Client: The target is a VOC domain-containing protein from the Parcubacteria group.

Target sequence: MIAHVSIHVLNYEKSKDFYTKALAPLGYEVVMDMSQHKVTGFGVKGMPDFWIIERKENSGGEHAAILVGDKSMVDKFYKAALEAGGKDNGAPGIREEYSPDYYAAFIFDLDGNNIEAVCFK

Starting binder: DDNEDYRFFPVKDKDGNIILIGVLVFDGDYVDTLFYIRLTNPTEKEIKKAKKELRKVAKKTVKEIKKRNQ

Predicted starting complex, target first:
């Protein structure tokens, strides 16, 4: 299966720092650091599945969702992302308009990309 | 395998086993996007097959980038 999940960012170093902090409560860490290409892969247990790529044009407006194990992880992601410099786009809560058990939080990264953590509980 | 338009890269576990093969696709000096395939204890044949599949999408993407830049 070919996978293709990446977020384009304007400033590689600032966004790498942001995502390192924001994704840490979800167990993510830098797994693949290709700084000469302005690319970093984040993952859990050595498997990268969340990538950032620096692109010279403005990238904002992309969306990625991360499925997490429980509501506590959603809450911790939201808090960590805001503390790292992200902007609020939807506090942790049930999203009944999507489904009765959809619990999610949304933040904007440094470039306006919409990053969501979601669980079904 | 590699050229100015795309470049393969492996991801390895702590024991040196390949767990993922990816391809960076370039637009000039910058990475435009990337694709990857997860692998579990791959044989050399499985790695070659994964690269073949990744090369197909990389070549298609290179054509799209060049058309976009015309």
């Amino acid at each position: 299966m070919i996978a293709h999940v990446s977020i384009h960012v304007l400033n590689y170093e600032k966004s790498k720092d942001f995502y390192t902090k924001a994704l840490a409560p979800l167990g993510y860490e830098v797994v693949m650091d290709m700084s000469q290409h302005k690319v970093t892969g984040f993952g859990v247990k050595g498997m990268p599945d969340f990538w950032i790529i620096e692109r010279k044009e403005n990238s904002g407006g992309e969306h990625a969702a991360i499925l997490v194990g429980d509501k506590s992880m959603v809450d911790k992601f939201y808090k960590a992302a805001l503390e790292a410099g992200g902007k609020d786009n939807g506090a942790p809560g049930i999203r009944e308009e999507y489904s009765p058990d959809y619990y999610a939080a949304f933040i904007f990264d440094l470039d306006g990309n919409n990053i969501e953590a979601v669980c079904f509980k | 395998d590699d050229n100015e338009d795309y470049r393969f890269f492996p991801v390895k576990d702590k024991d040196g086993n390949i767990i993922l093969i990816g391809v960076l696709v370039f637009d000039g000096d910058y990475v435009d996007t990337l694709f990857y395939i997860r692998l579990t204890n791959p044989t050399e044949k499985e790695i070659k097959k994964a690269k073949k599949e990744l090369r197909k999408v990389a070549k298609k993407t290179v054509k799209e980038i060049k058309k976009r830049n015309q």

Consultant: Every structure and outcome here comes from computational prediction, with nothing measured in an assay.

Client: What happens with Y to T at position 36 of the binder?

Consultant: Predicted affinity is higher, and this variant becomes the reference. Y36, on the third strand, lies against target A3 and W51 and shares a backbone hydrogen bond with A3. T36 instead touches and hydrogen-bonds to target H4, while binder T33 loses its packing against H4, and L54 and V57 leave target I2. A compact, strand-favoring residue may fit more easily here.

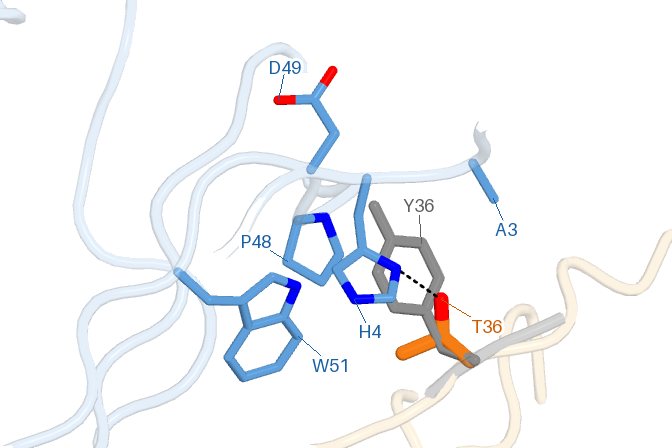
Y to T at position 36 near target A3, H4 and W51, with the old side chain gray, the new one orange and target residues blue. These views use one predicted model apiece and draw its polar contacts as dashes; the text goes by what most predictions agree on, which may be fewer bonds.

Client: And Y to W at position 30?

Consultant: Predicted affinity is about the same, so the reference keeps Y30. On the third strand, tyrosine only grazes target R55, whereas tryptophan rests against K56. The larger ring apparently adds little.

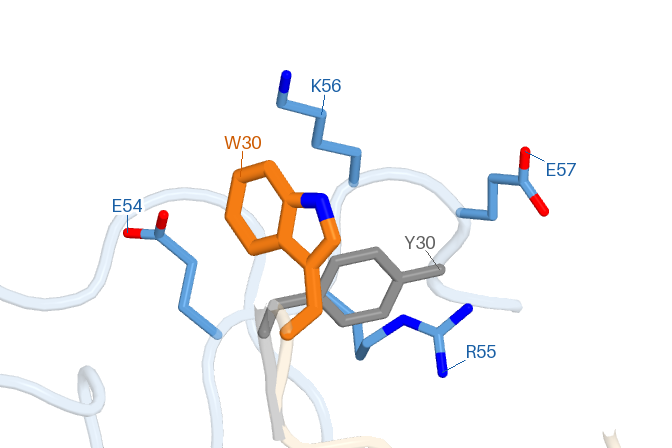
Y to W at position 30, beside target R55 and K56.

Client: What about I to T at position 19 with V to E at position 31?

Consultant: Predicted affinity is far lower, and neither edit stays. In the reference, second-strand I19 contacts target M47, and third-strand V31 nestles among target H37, V39 and I53. The variant cannot be placed reliably, so its contacts are unknown. Making these hydrophobic contacts polar is probably costly, but either edit could be responsible.

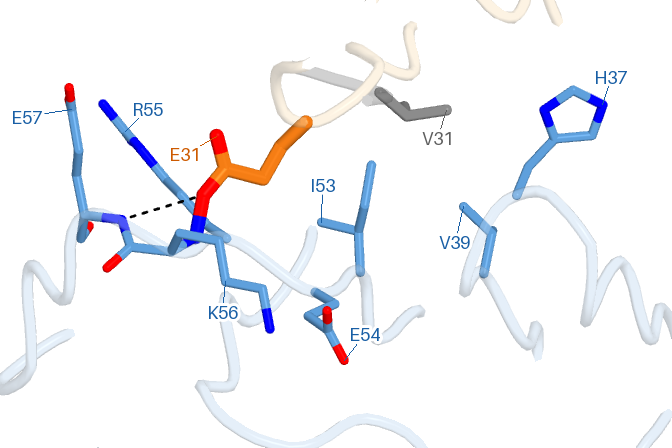
V to E at position 31, with target H37, V39 and I53.

Client: How does L to F at position 34 fare?

Consultant: It lowers predicted affinity, so L34 stays. This third-strand leucine sits against target H4, W51 and I53. The modelled arrangement with phenylalanine is uncertain, but a rigid ring may be too bulky for that space.

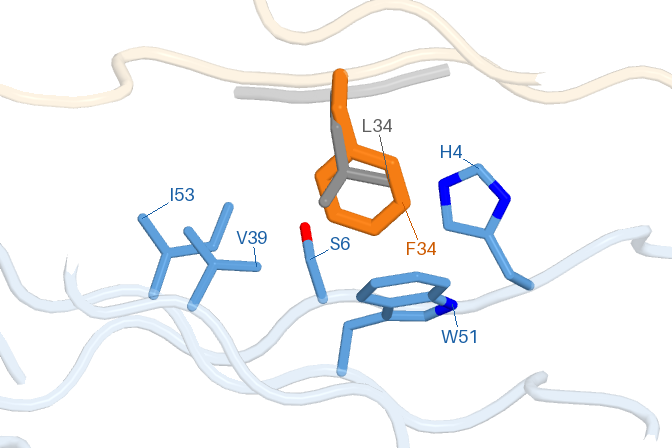
L to F at position 34, among target H4, W51 and I53.

Client: And L to M at position 24?

Consultant: Predicted affinity holds level, and the reference is unchanged. Both side chains reach target M34 and H37 from the second strand, suggesting that either hydrophobic residue can cover this patch.

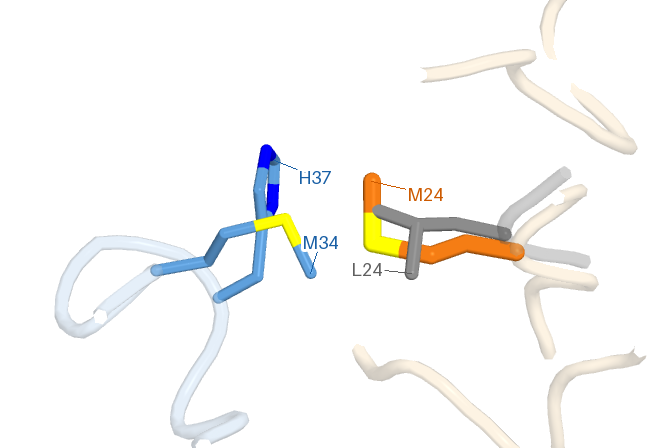
L to M at position 24, facing target M34 and H37.

Client: What comes of F to Y at position 35 with K to R at position 59?

Consultant: The pair gives higher predicted affinity, and both edits carry forward. On the third strand, F35 merely brushes target H4, while Y35 lies against both I2 and H4. Position 59, in the helix, has no consistent target contact with either residue. Closer packing by tyrosine is a plausible reason, but the two effects are not separated.

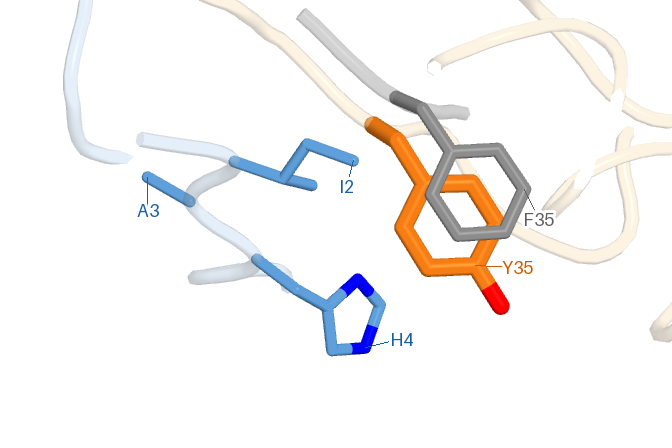
F to Y at position 35, alongside target I2 and H4.

Client: What does Y to E at position 30 do?

Consultant: Predicted affinity rises, and E30 joins the reference. Tyrosine has only a glancing contact with target E54 at this stage. Glutamate lies along target R55, forms a salt bridge with it and hydrogen-bonds to the backbone of K56. This basic loop seems to reward a complementary charge more than the extra bulk of tryptophan.

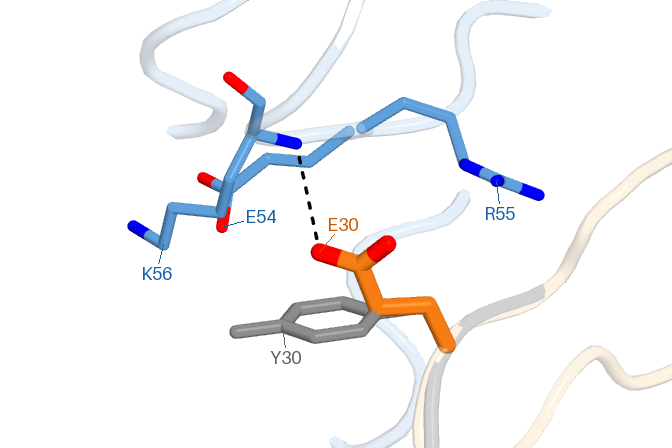
Y to E at position 30, near target E54, R55 and K56.

Client: How about L to W at position 34?

Consultant: Predicted affinity is far lower, and the edit is dropped. Leucine fits against target W51 and I53, while the tryptophan variant has no dependable placement. Together with the phenylalanine result, this suggests limited room for large rings.

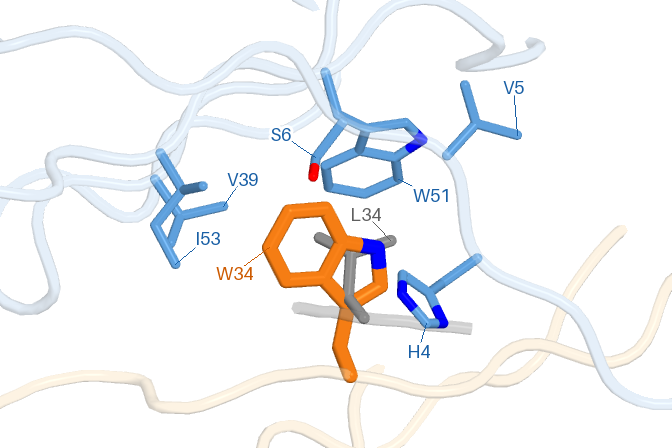
L to W at position 34, with target V39, W51 and I53.

Client: And D to E at position 32 with L to F at position 54?

Consultant: This variant has lower predicted affinity, so the reference stands. Third-strand E32 keeps aspartate's backbone hydrogen bond to target H8 and salt bridge to R55, but loses the packing against R55. In the helix, F54 gives up leucine's contact with target I2. Binder Y35 also leaves I2, though T36 gains contact with target H4. Either edit could account for the decline.

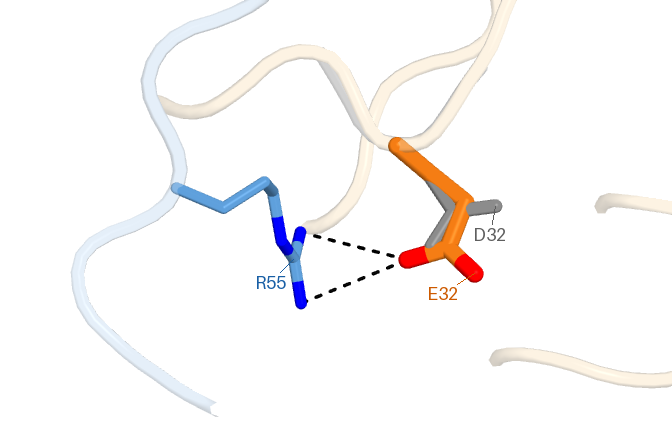
D to E at position 32, beside target R55.

Client: What about F to Y at position 9 with L to I at position 24?

Consultant: Predicted affinity falls sharply, and both are discarded. First-strand F9 touches target M32, M34 and W51, but Y9 loses M34. Binder L24 reaches target M34, H37 and V39, but I24 retains only M34. Binder T33 gains packing and a hydrogen bond with target H4, apparently too little to compensate. The added hydroxyl, the shifted branch or both may disturb this largely hydrophobic patch.

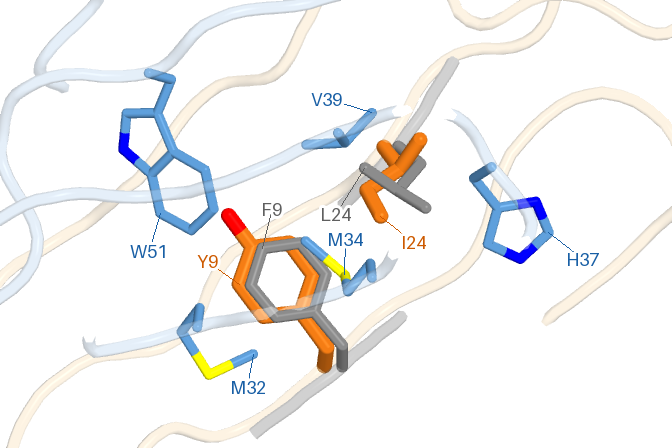
F to Y at position 9 and L to I at position 24, with target M32, M34, H37, V39 and W51.

Client: What is the result of L to P at position 34?

Consultant: Much lower predicted affinity, so leucine remains. The contacts don't explain it: proline still touches target W51 and I53, binder V31 gains a backbone hydrogen bond to target R55, and T33 gains contact with target H4. Proline restricts the backbone and lacks an amide hydrogen, so it may strain the strand.

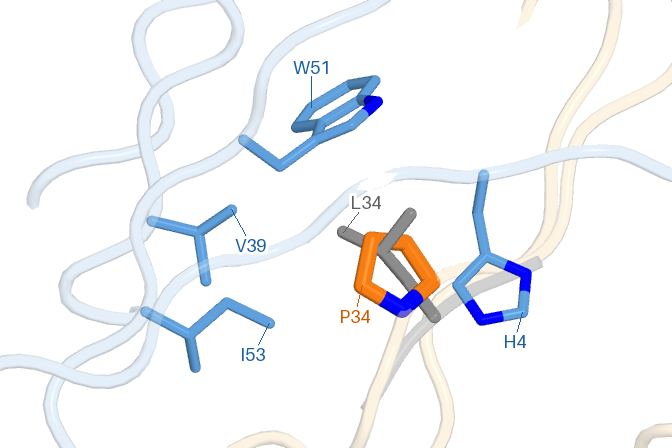
L to P at position 34, near target H4, W51 and I53.

Client: And R to E at position 38?

Consultant: Predicted affinity is higher, and the reference takes E38. Both residues contact target M47 from the third strand. Elsewhere, binder D27 gains packing against target R55, and T33 a hydrogen bond to target H4. The local contacts offer no clear reason, especially as R38 forms a salt bridge with target D49 in the starting design.

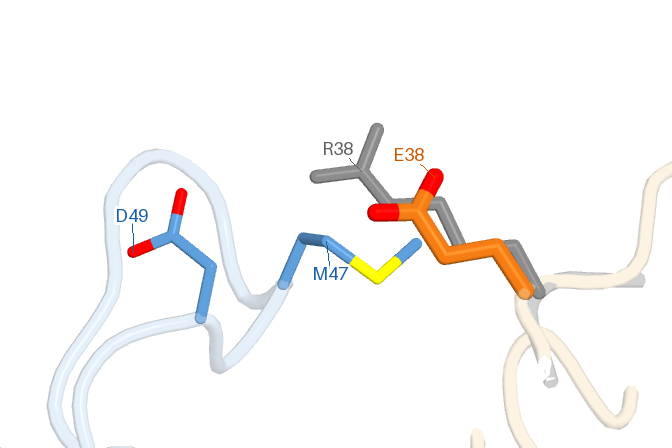
R to E at position 38, next to target M47 and D49.

Client: How does D to W at position 32 do with T to A at position 36?

Consultant: Predicted affinity is far lower, and neither is kept. W32 has backbone hydrogen bonds to target H8 and R55 and leans on R55, but lacks aspartate's salt bridge. Binder D27 and E30 lose their salt bridges to R55 too. Meanwhile T36, which in this reference touches target W51 and pairs with the backbone of A3, becomes an alanine that only skims target M1 through H4. Lost charge pairing and looser strand pairing could both contribute.

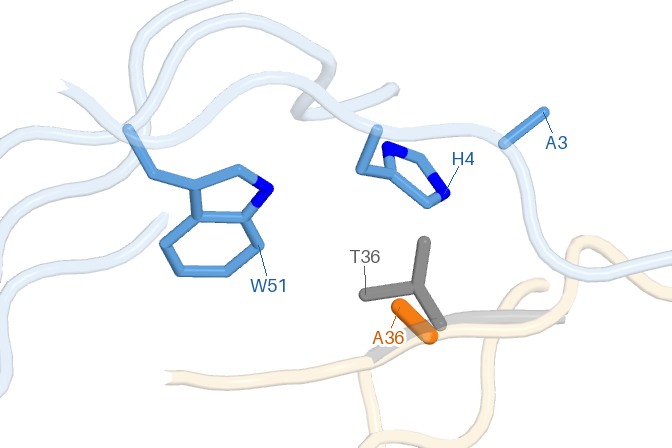
T to A at position 36, with target A3, H4 and W51.

Client: What about D to N at position 27?

Consultant: There is no real change in predicted affinity, so the reference stays. Second-strand D27 contacts target R55 and forms a salt bridge with it, while N27 has no lasting contact. Binder E30 also loses its bridge, but D32 gains a backbone hydrogen bond to R55. That arginine apparently does not need every acidic partner.

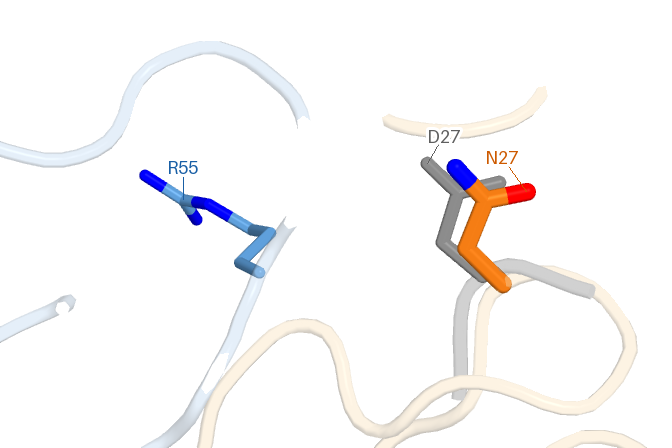
D to N at position 27, near target R55.

Client: And R to Q at position 7 together with D to N at position 27?

Consultant: Together they raise predicted affinity and become the reference. First-strand R7 hydrogen-bonds to target H37, which Q7 scarcely reaches. The changes around target R55 match those with N27 alone. Since that edit is neutral by itself, the gain points to Q7, at least alongside N27, though the contacts don't show why.

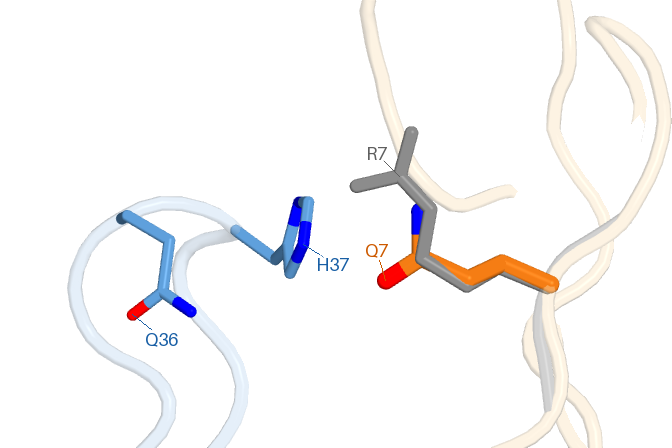
R to Q at position 7, beside target Q36 and H37.

Client: What happens with Y to E at position 35?

Consultant: Predicted affinity is essentially unchanged, and Y35 is retained. Tyrosine covers target I2 and H4, whereas glutamate just brushes H4. Binder T33 and T36 lose their hydrogen bonds to target H4 and A3, and I37 leaves target I2. These contacts seem dispensable here, which cautions against crediting tyrosine's packing for the earlier gain.

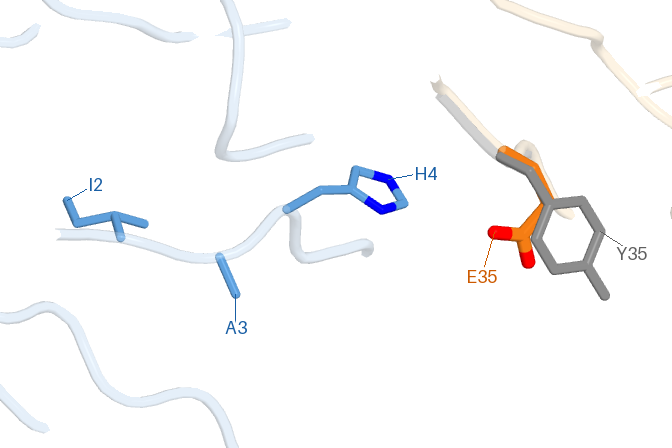
Y to E at position 35, alongside target I2, A3 and H4.

Client: Which design is best overall?

Consultant: The current reference, whose predicted affinity is far higher than the starting binder's. It carries Q7, N27, E30, Y35, T36, E38 and R59.

Final binder: DDNEDYQFFPVKDKDGNIILIGVLVFNGDEVDTLYTIELTNPTEKEIKKAKKELRKVARKTVKEIKKRNQ

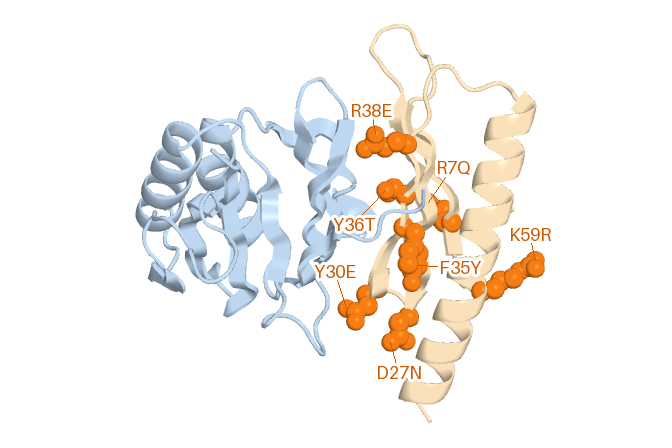
The final complex, with the target pale blue, the binder pale orange and side chains that differ from the start as orange spheres.

Client: So what does this target want from a binder?

Consultant: The predictions favor a third strand held by backbone hydrogen bonds, from binder T36 to target A3 and from D32 to target H8 and R55, beside a hydrophobic core. In that core, binder V31 meets target H37, V39 and I53, L34 meets W51 and I53, F9 meets M34 and W51, and L24 meets M34 and H37. Binder I19 covers target M47. Leucine is preferred at 34, while methionine also serves at 24.

Around the core, they favor acidic E30 and D32 facing target R55, threonine over tyrosine at 36, glutamate over arginine at 38, and Q7 alongside N27. Position 35 accepts tyrosine or glutamate.

They argue against phenylalanine, tryptophan or proline at 34. They also disfavor T19 with E31, Y9 with I24, E32 with F54, and W32 with A36, although those warnings apply to the pairs, with neither member singled out.